Q: What surface of the target does this minibinder cover?

A: The target is a putative ATP-dependent zinc protease domain-containing protein. The binder lies across a short helix and the nearby loops and strands, a surface mixing nonpolar and charged side chains. All structures and shifts in binding here are computed, with nothing measured.

Q: The target sequence is: MRRKKKTVGLIERVEVIGKKVVSANAKFDTGASGNSIDTTLAAKAQLGPIVSVVKIKQANLKEPKRRPVVDVTFRIKGKKYKTRANIEDRSHMSYPVLIGRELIRNNFVVDVAKTGRRKKAKKC

The 88-residue starting binder is: QKTIKKLRKLGKRITEQDYKKLKVLFDKIVPKIKSSKKPVSPKKLKLITKLFDIFDLLEDYVKKGENGSELVEEFLKLIEEIEEILKE

In silico complex, binder last:
């Protein structure tokens, strides 16, 4: 029963659910272990409390950065998913939400040929 | 107590002993942030993220022997603001 996975494209419209609900485009990235949410978007959705702090080392940076972690609920294709995300400045990135393997592994199959918006289905 | 006022007198250069005092302040506030049960307001989230960024820069400045007096002042202001918000 829990083995039924939904298919998603590389980019999908999602809802970020905190005290407020914010709609945003999300990149589904099988190369990322965890989820990330842009700082401004996280503030708009009023996410929190902060439950952890992680230090993330990136290959192109000499200095790792400390990032807060929050619990978050995503609505994706009509279903809610409770998970965690780190908060980072993604203002220079194409997409303010990144969904990583933590959520993909048990819930989604990523179809790289799928562009997301050509489906007839309506979103909530 | 009045430790924050003493640190504001650090002038232009940060010694290893001064850095250790700043690190004590940082290490004390992180658990308080994590123990807060309230949702994070937009203001609180921005302040906490900025505190983390400033402390990362402060560590880098100390390693390189750079003059960090303005960075220390900003760090201390953020500590005070966050402490106040956590009371609410």
């Amino acid at each position: 029963m829990r083995r039924k996975k939904k298919t998603v494209g590389l980019i999908e419209r999602v809802e970020v659910i905190g005290k407020k609900v914010v709609s945003a485009n999300a990149k589904f990235d099988t190369g990322a272990s965890g989820n990330s949410i842009d700082t401004t978007l996280a503030a708009k959705a009023q996410l929190g409390p902060i439950v952890s702090v992680v230090k993330i080392k990136q290959a192109n940076l000499k200095e790792p950065k400390r990032r807060p972690v929050v619990d978050v609920t995503f609505r994706i294709k009509g279903k809610k998913y409770k998970t965690r995300a780190n908060i980072e400045d993604r203002s220079h990135m194409s997409y303010p939400v990144l969904i990583g393997r933590e959520l993909i592994r048990n819930n989604f199959v990523v179809d790289v040929a799928k562009t997301g918006r050509r489906k007839k289905a309506k979103k909530c | 107590q009045k430790t924050i006022k003493k640190l504001r007198k650090l002038g232009k250069r940060i010694t290893e002993q001064d850095y250790k005092k700043l690190k004590v302040l940082f290490d004390k506030i992180v658990p308080k942030i994590k123990s807060s049960k309230k949702p994070v307001s937009p203001k609180k989230l921005k302040l906490i993220t900025k505190l983390f960024d400033i402390f990362d820069l402060l560590e880098d400045y100390v390693k390189k022997g750079e003059n960090g007096s303005e960075l220390v002042e900003e760090f201390l202001k953020l500590i005070e603001e966050i402490e106040e918000i956590l009371k609410e």

With that binder as the incumbent, the best design so far, what does K38V+L45M do?

A: Predicted binding is about the same, so the incumbent stays. Binder loop position 38 only grazes target P49 with either side chain. In the binder's third helix, L45 rests against target A42, A43 and I87, whereas methionine just brushes T39, A43 and L47. The looser fit has no evident cost.

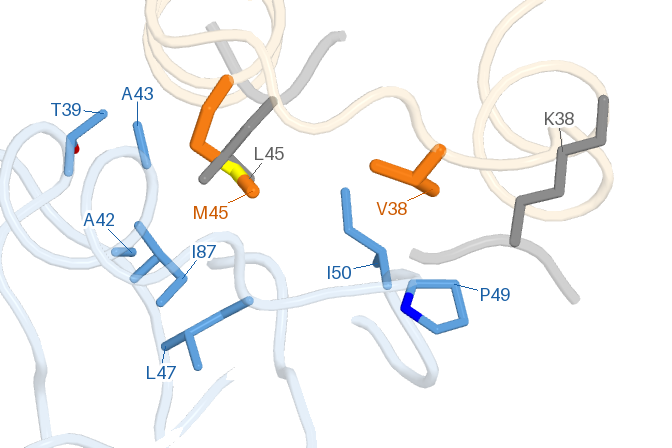
Binder changes L45M+K38V are shown with old side chains in gray, new ones in orange, and target residues, including A43, P49 and I87, in blue. The close-ups each come from a single predicted structure, whose polar contacts are dashed; the text goes by what most predictions agree on, which may be fewer bonds.

Q: How does K38R+F52Q fare?

A: This mutant is a poorer predicted binder. In the incumbent's third helix, F52 lies against target V53, R66, R67 and P68, but the mutant cannot be placed reliably. Losing the aromatic ring is the likelier cause, since binder K38 makes so little contact, though the changes are not separated.

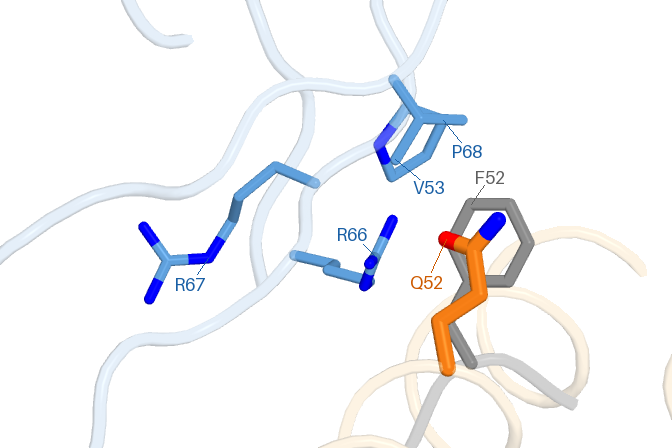
Binder change F52Q is shown with target V53, R66, R67 and P68.

Q: What about V40A?

A: Computed binding holds steady. V40, in a binder loop, makes a backbone-to-backbone hydrogen bond with target L47 and leans on I50. Alanine only skims target L47 and G48, and the contacts do not explain why that loss is tolerated.

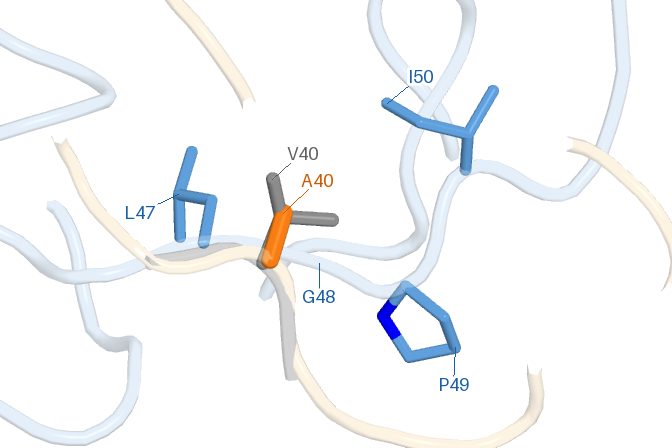
Binder change V40A appears beside target L47, G48, P49 and I50.

Q: And K38W+F52D?

A: Predicted affinity falls, and no dependable bound arrangement emerges. Aspartate puts a short, charged group where the binder's ring covers target V53 and P68. Even with target arginines nearby, it probably cannot replace that packing, although the tryptophan may share the blame.

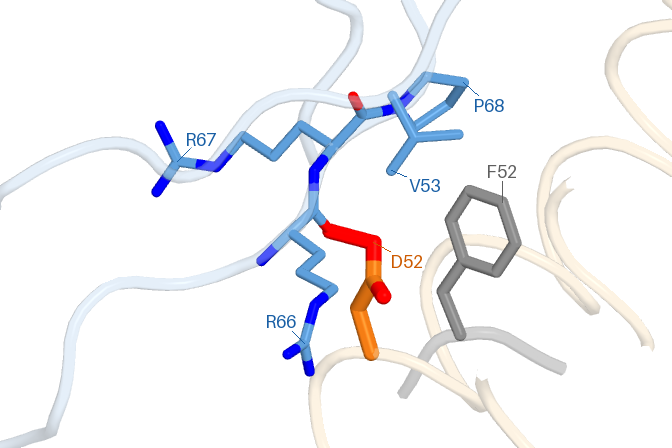
Binder change F52D is drawn with target V53, R66, R67 and P68.

Q: What happens with I48V?

A: Predicted binding is essentially unchanged. I48, in the binder's third helix, sits against target I50. Valine, one carbon smaller, hardly reaches it, suggesting that this contact can loosen at little cost.

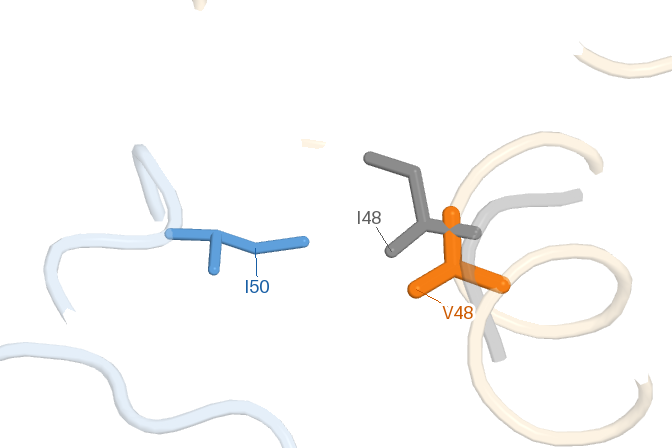
Binder change I48V is shown next to target I50.

Q: What does L45F do?

A: Predicted affinity stays level. The ring keeps leucine's contacts with target A42, A43 and I87 and adds T39, I50 and V70. Binder I48 also meets target P68, and binder D53 forms a salt bridge with target R67. The extra contacts bring no clear benefit, so leucine stays.

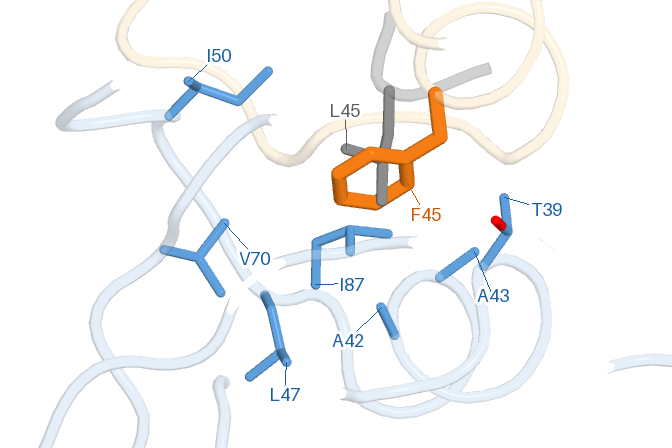
Binder change L45F is shown among target T39, A42, A43, I50, V70 and I87.

Q: How about K12G+F55I?

A: Computed binding hardly moves. Binder loop position 12 has no lasting target contact either way. F55, in the third helix, lies against target R66, which isoleucine only brushes. Binder E59 loses its salt bridge to that arginine, and binder K23 brings a like charge near it, yet neither shift shows in the outcome.

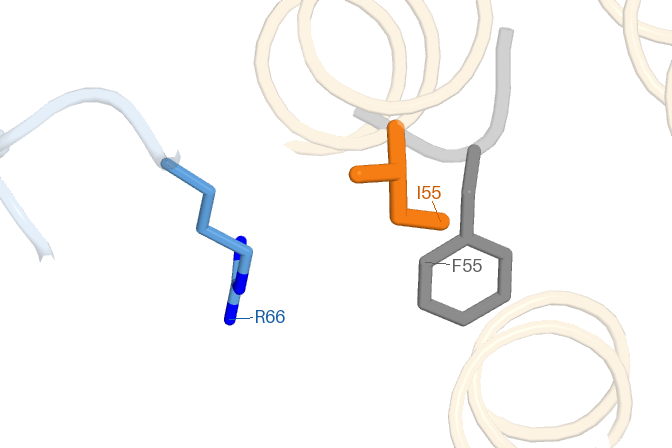
Binder change F55I appears beside target R66.

Q: What comes of F52R+F55R?

A: Predicted binding is weaker, with no trustworthy placement of the mutant. Both binder phenylalanines contact target R66 in the incumbent. Arginines would remove the rings and crowd positive charge against a positive patch, a plausible cause that cannot be assigned to either change alone.

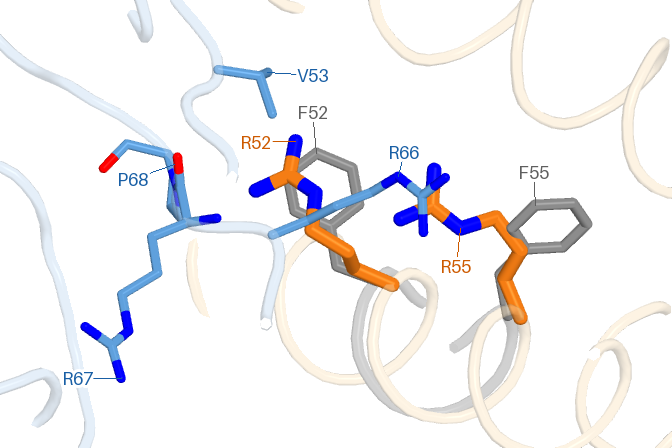
The F52R+F55R mutant is laid onto the earlier design's pose, with target V53, R66, R67 and P68.

Q: And R13K?

A: It makes no real difference to predicted affinity. This binder loop position keeps its positive charge, and neither side chain holds a contact with the target. The starting design is still the incumbent.

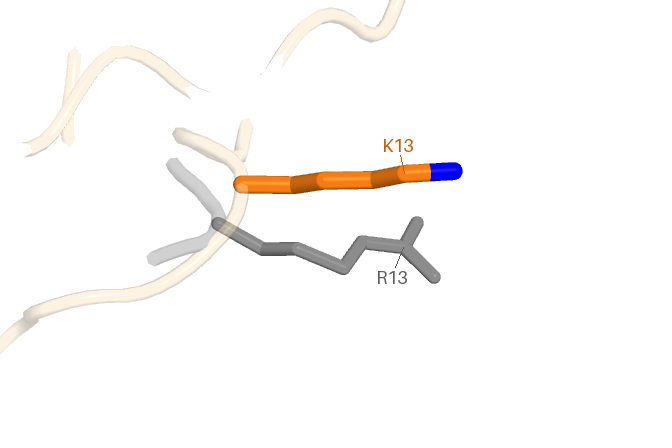
Binder change R13K is shown with the old binder laid onto the new pose and no target residue close enough to draw.

Q: What does I33Y do?

A: Predicted binding is much stronger, and this mutant becomes the incumbent. In the binder's second helix, tyrosine rests on target I50 just as isoleucine does. Nearby, binder V30 gains contact with target S52, and binder K34 makes a backbone-to-backbone hydrogen bond with target I50. Binder D56 loses its hydrogen bond to the backbone of target R66. The larger ring may seat the second helix more favorably.

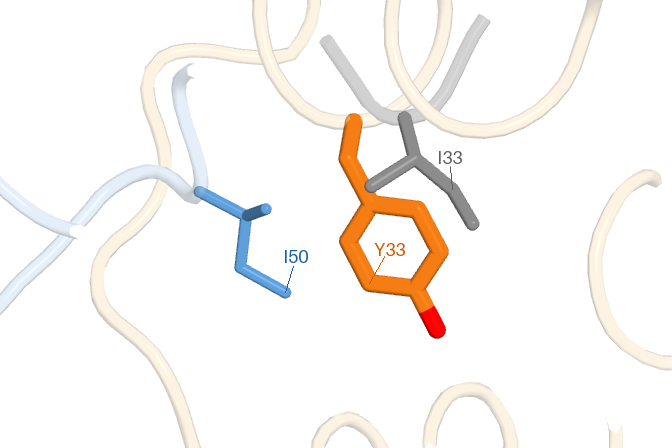
Binder change I33Y is shown with target I50.

Q: With Y33 in place, what about D56V?

A: Computed binding goes down sharply, and the mutant has no reliable pose. D56, in the binder's third helix, forms a salt bridge with target R66. Valine cannot pair with that charge, and its branched side chain also suits helices poorly, so either effect may contribute.

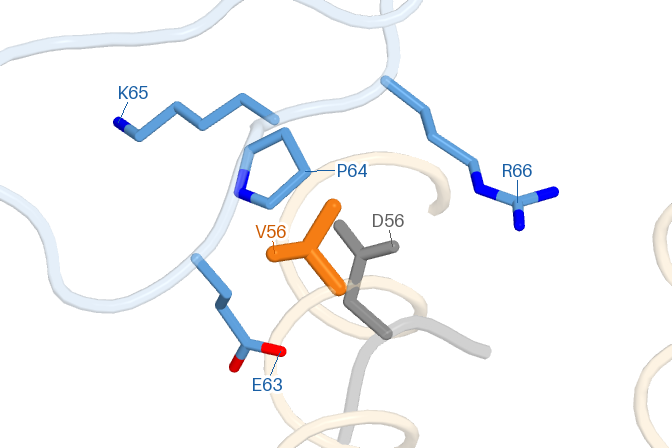
Binder change D56V is drawn with target E63, P64, K65 and R66.

Q: How does P42E fare?

A: Predicted affinity rises, and the change joins Y33 in the incumbent. Early in the binder's third helix, proline touches target A43. Glutamate instead lies against target T40 and hydrogen-bonds to it, which proline's side chain cannot do. Binder T49 now contacts target R67, binder D53 forms a salt bridge with it, and binder D56 regains its bond to the backbone of target R66. The benefit may thus be spread along the helix.

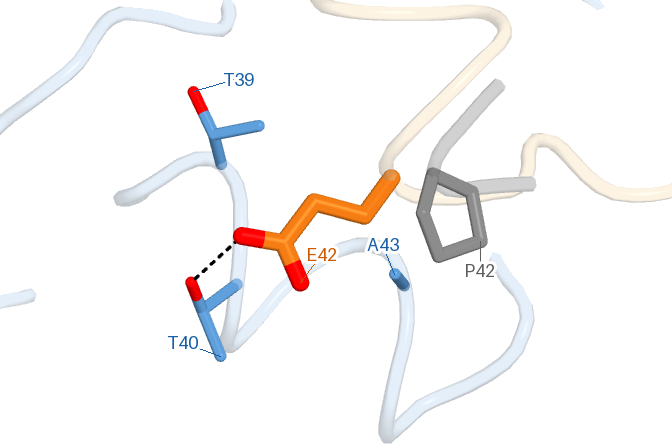
Binder change P42E appears with target T39, T40 and A43.

Q: What happens with K34L?

A: It is predicted to impair binding severely. K34, in the binder's second helix, lies against target V51, while leucine shifts to I50. Binder Y33 and I48 both lose their hold on target I50, and binder V30 leaves target S52. Leucine seems to displace the residues already covering that patch.

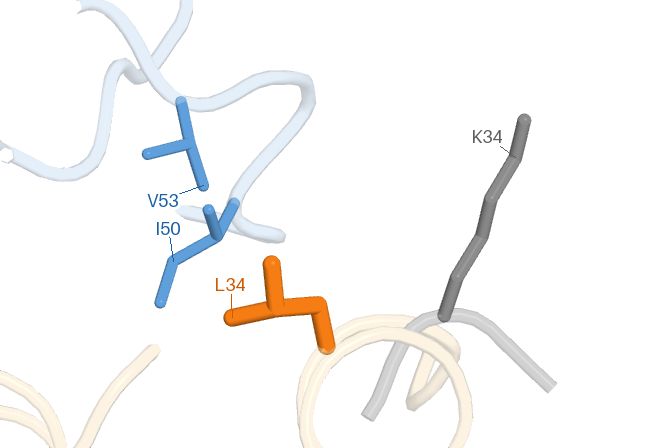
Binder change K34L is shown with target I50 and V53, the old binder laid onto the new pose.

Q: And K37Q?

A: The mutant is neither a better nor a poorer predicted binder. Both side chains at this binder loop position only graze target P49, so the charge appears to matter little. The incumbent keeps lysine.

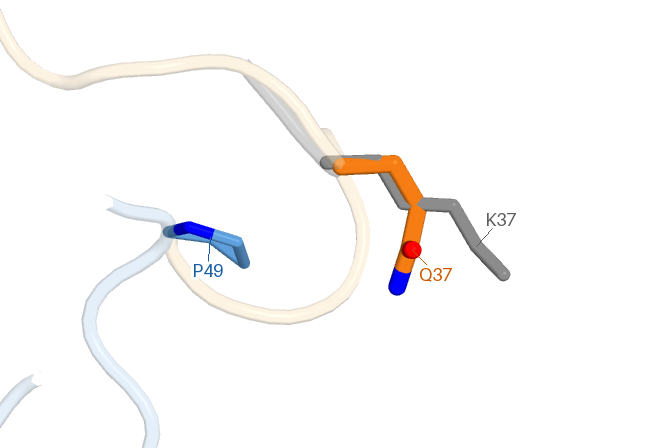
Binder change K37Q is drawn beside target P49.

Q: What about K34Y?

A: Predicted binding is weaker. Tyrosine trades lysine's contact with target V51 for I50, S52 and V53. Binder V40 gains target P49 and binder E42 gains target A43, but binder V30 loses target S52, and binder I48 loses target I50 and P68. As with leucine, moving from target V51 to I50 may disturb neighboring packing.

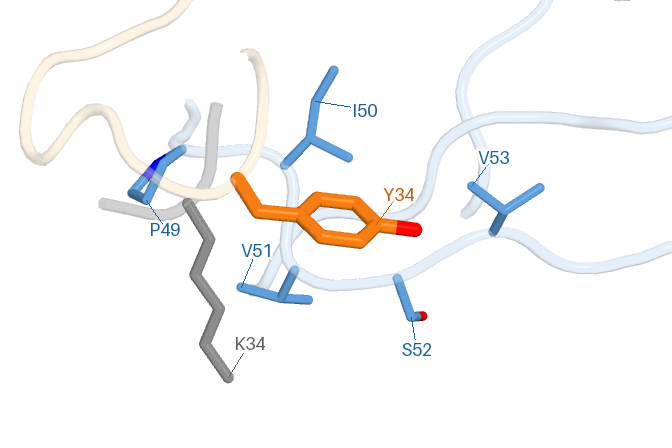
Binder change K34Y is shown with target I50, V51, S52 and V53.

Q: What does K46R+T49L do?

A: Computed binding goes up, making this mutant the incumbent. Both changes are in the binder's third helix. K46 has no persistent partner, whereas arginine lies on target T39, hydrogen-bonds to T40 and forms a salt bridge with D89. Leucine exchanges threonine's contact with target R67 for T39, P68 and E88. Binder V40 and E42 gain target P49 and A43 respectively, while binder V30 loses target S52. Charge pairing and added nonpolar surface could both help, but neither change is tested alone.

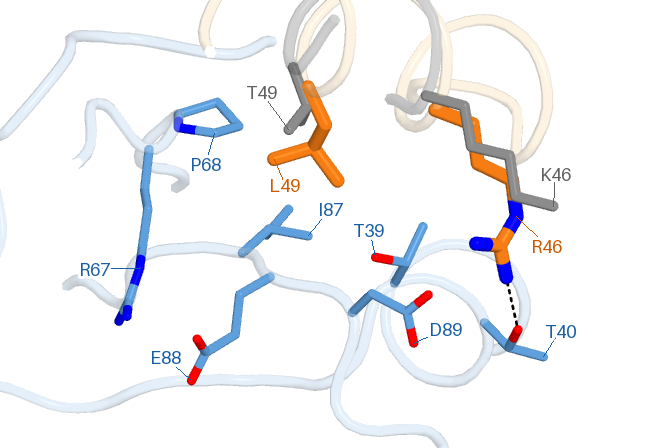
Binder changes T49L+K46R appear with target T39, T40, R67, P68, E88 and D89.

Q: Which design is best overall?

A: The one carrying I33Y+P42E+K46R+T49L. It is a far better predicted binder than the start, and its interface is modelled with confidence.

Its sequence is: QKTIKKLRKLGKRITEQDYKKLKVLFDKIVPKYKSSKKPVSEKKLRLILKLFDIFDLLEDYVKKGENGSELVEEFLKLIEEIEEILKE

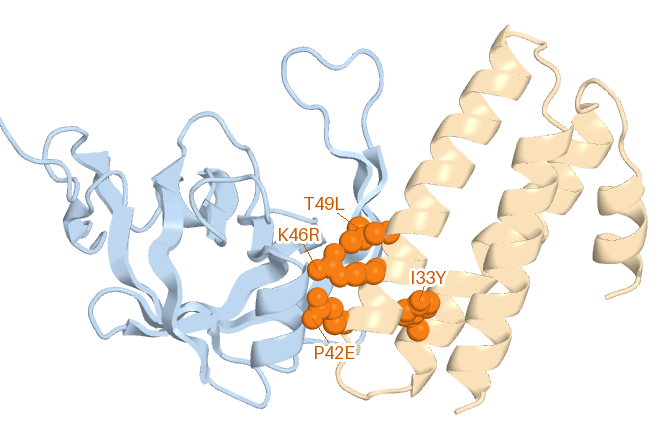
The whole final complex is shown with the target pale blue, the binder pale orange, and side chains that differ from the start as orange spheres.

Q: What does this target want from a binder?

A: Around target I50 and V51, the predictions favor tyrosine at binder position 33 and lysine at 34. Around target R66 and P68, they favor an aromatic ring at binder position 52 and an acidic side chain at 56. Near target T39, T40 and D89, they favor a hydrogen-bonding glutamate at binder position 42, plus arginine at 46 together with leucine at 49.

They disfavor leucine or tyrosine at binder position 34, valine at 56, and polar or charged replacements at 52, though that evidence comes only from paired changes. The changes tried at binder positions 12, 13, 37, 40, 45 and 48 leave predicted binding about level, even where they add contacts.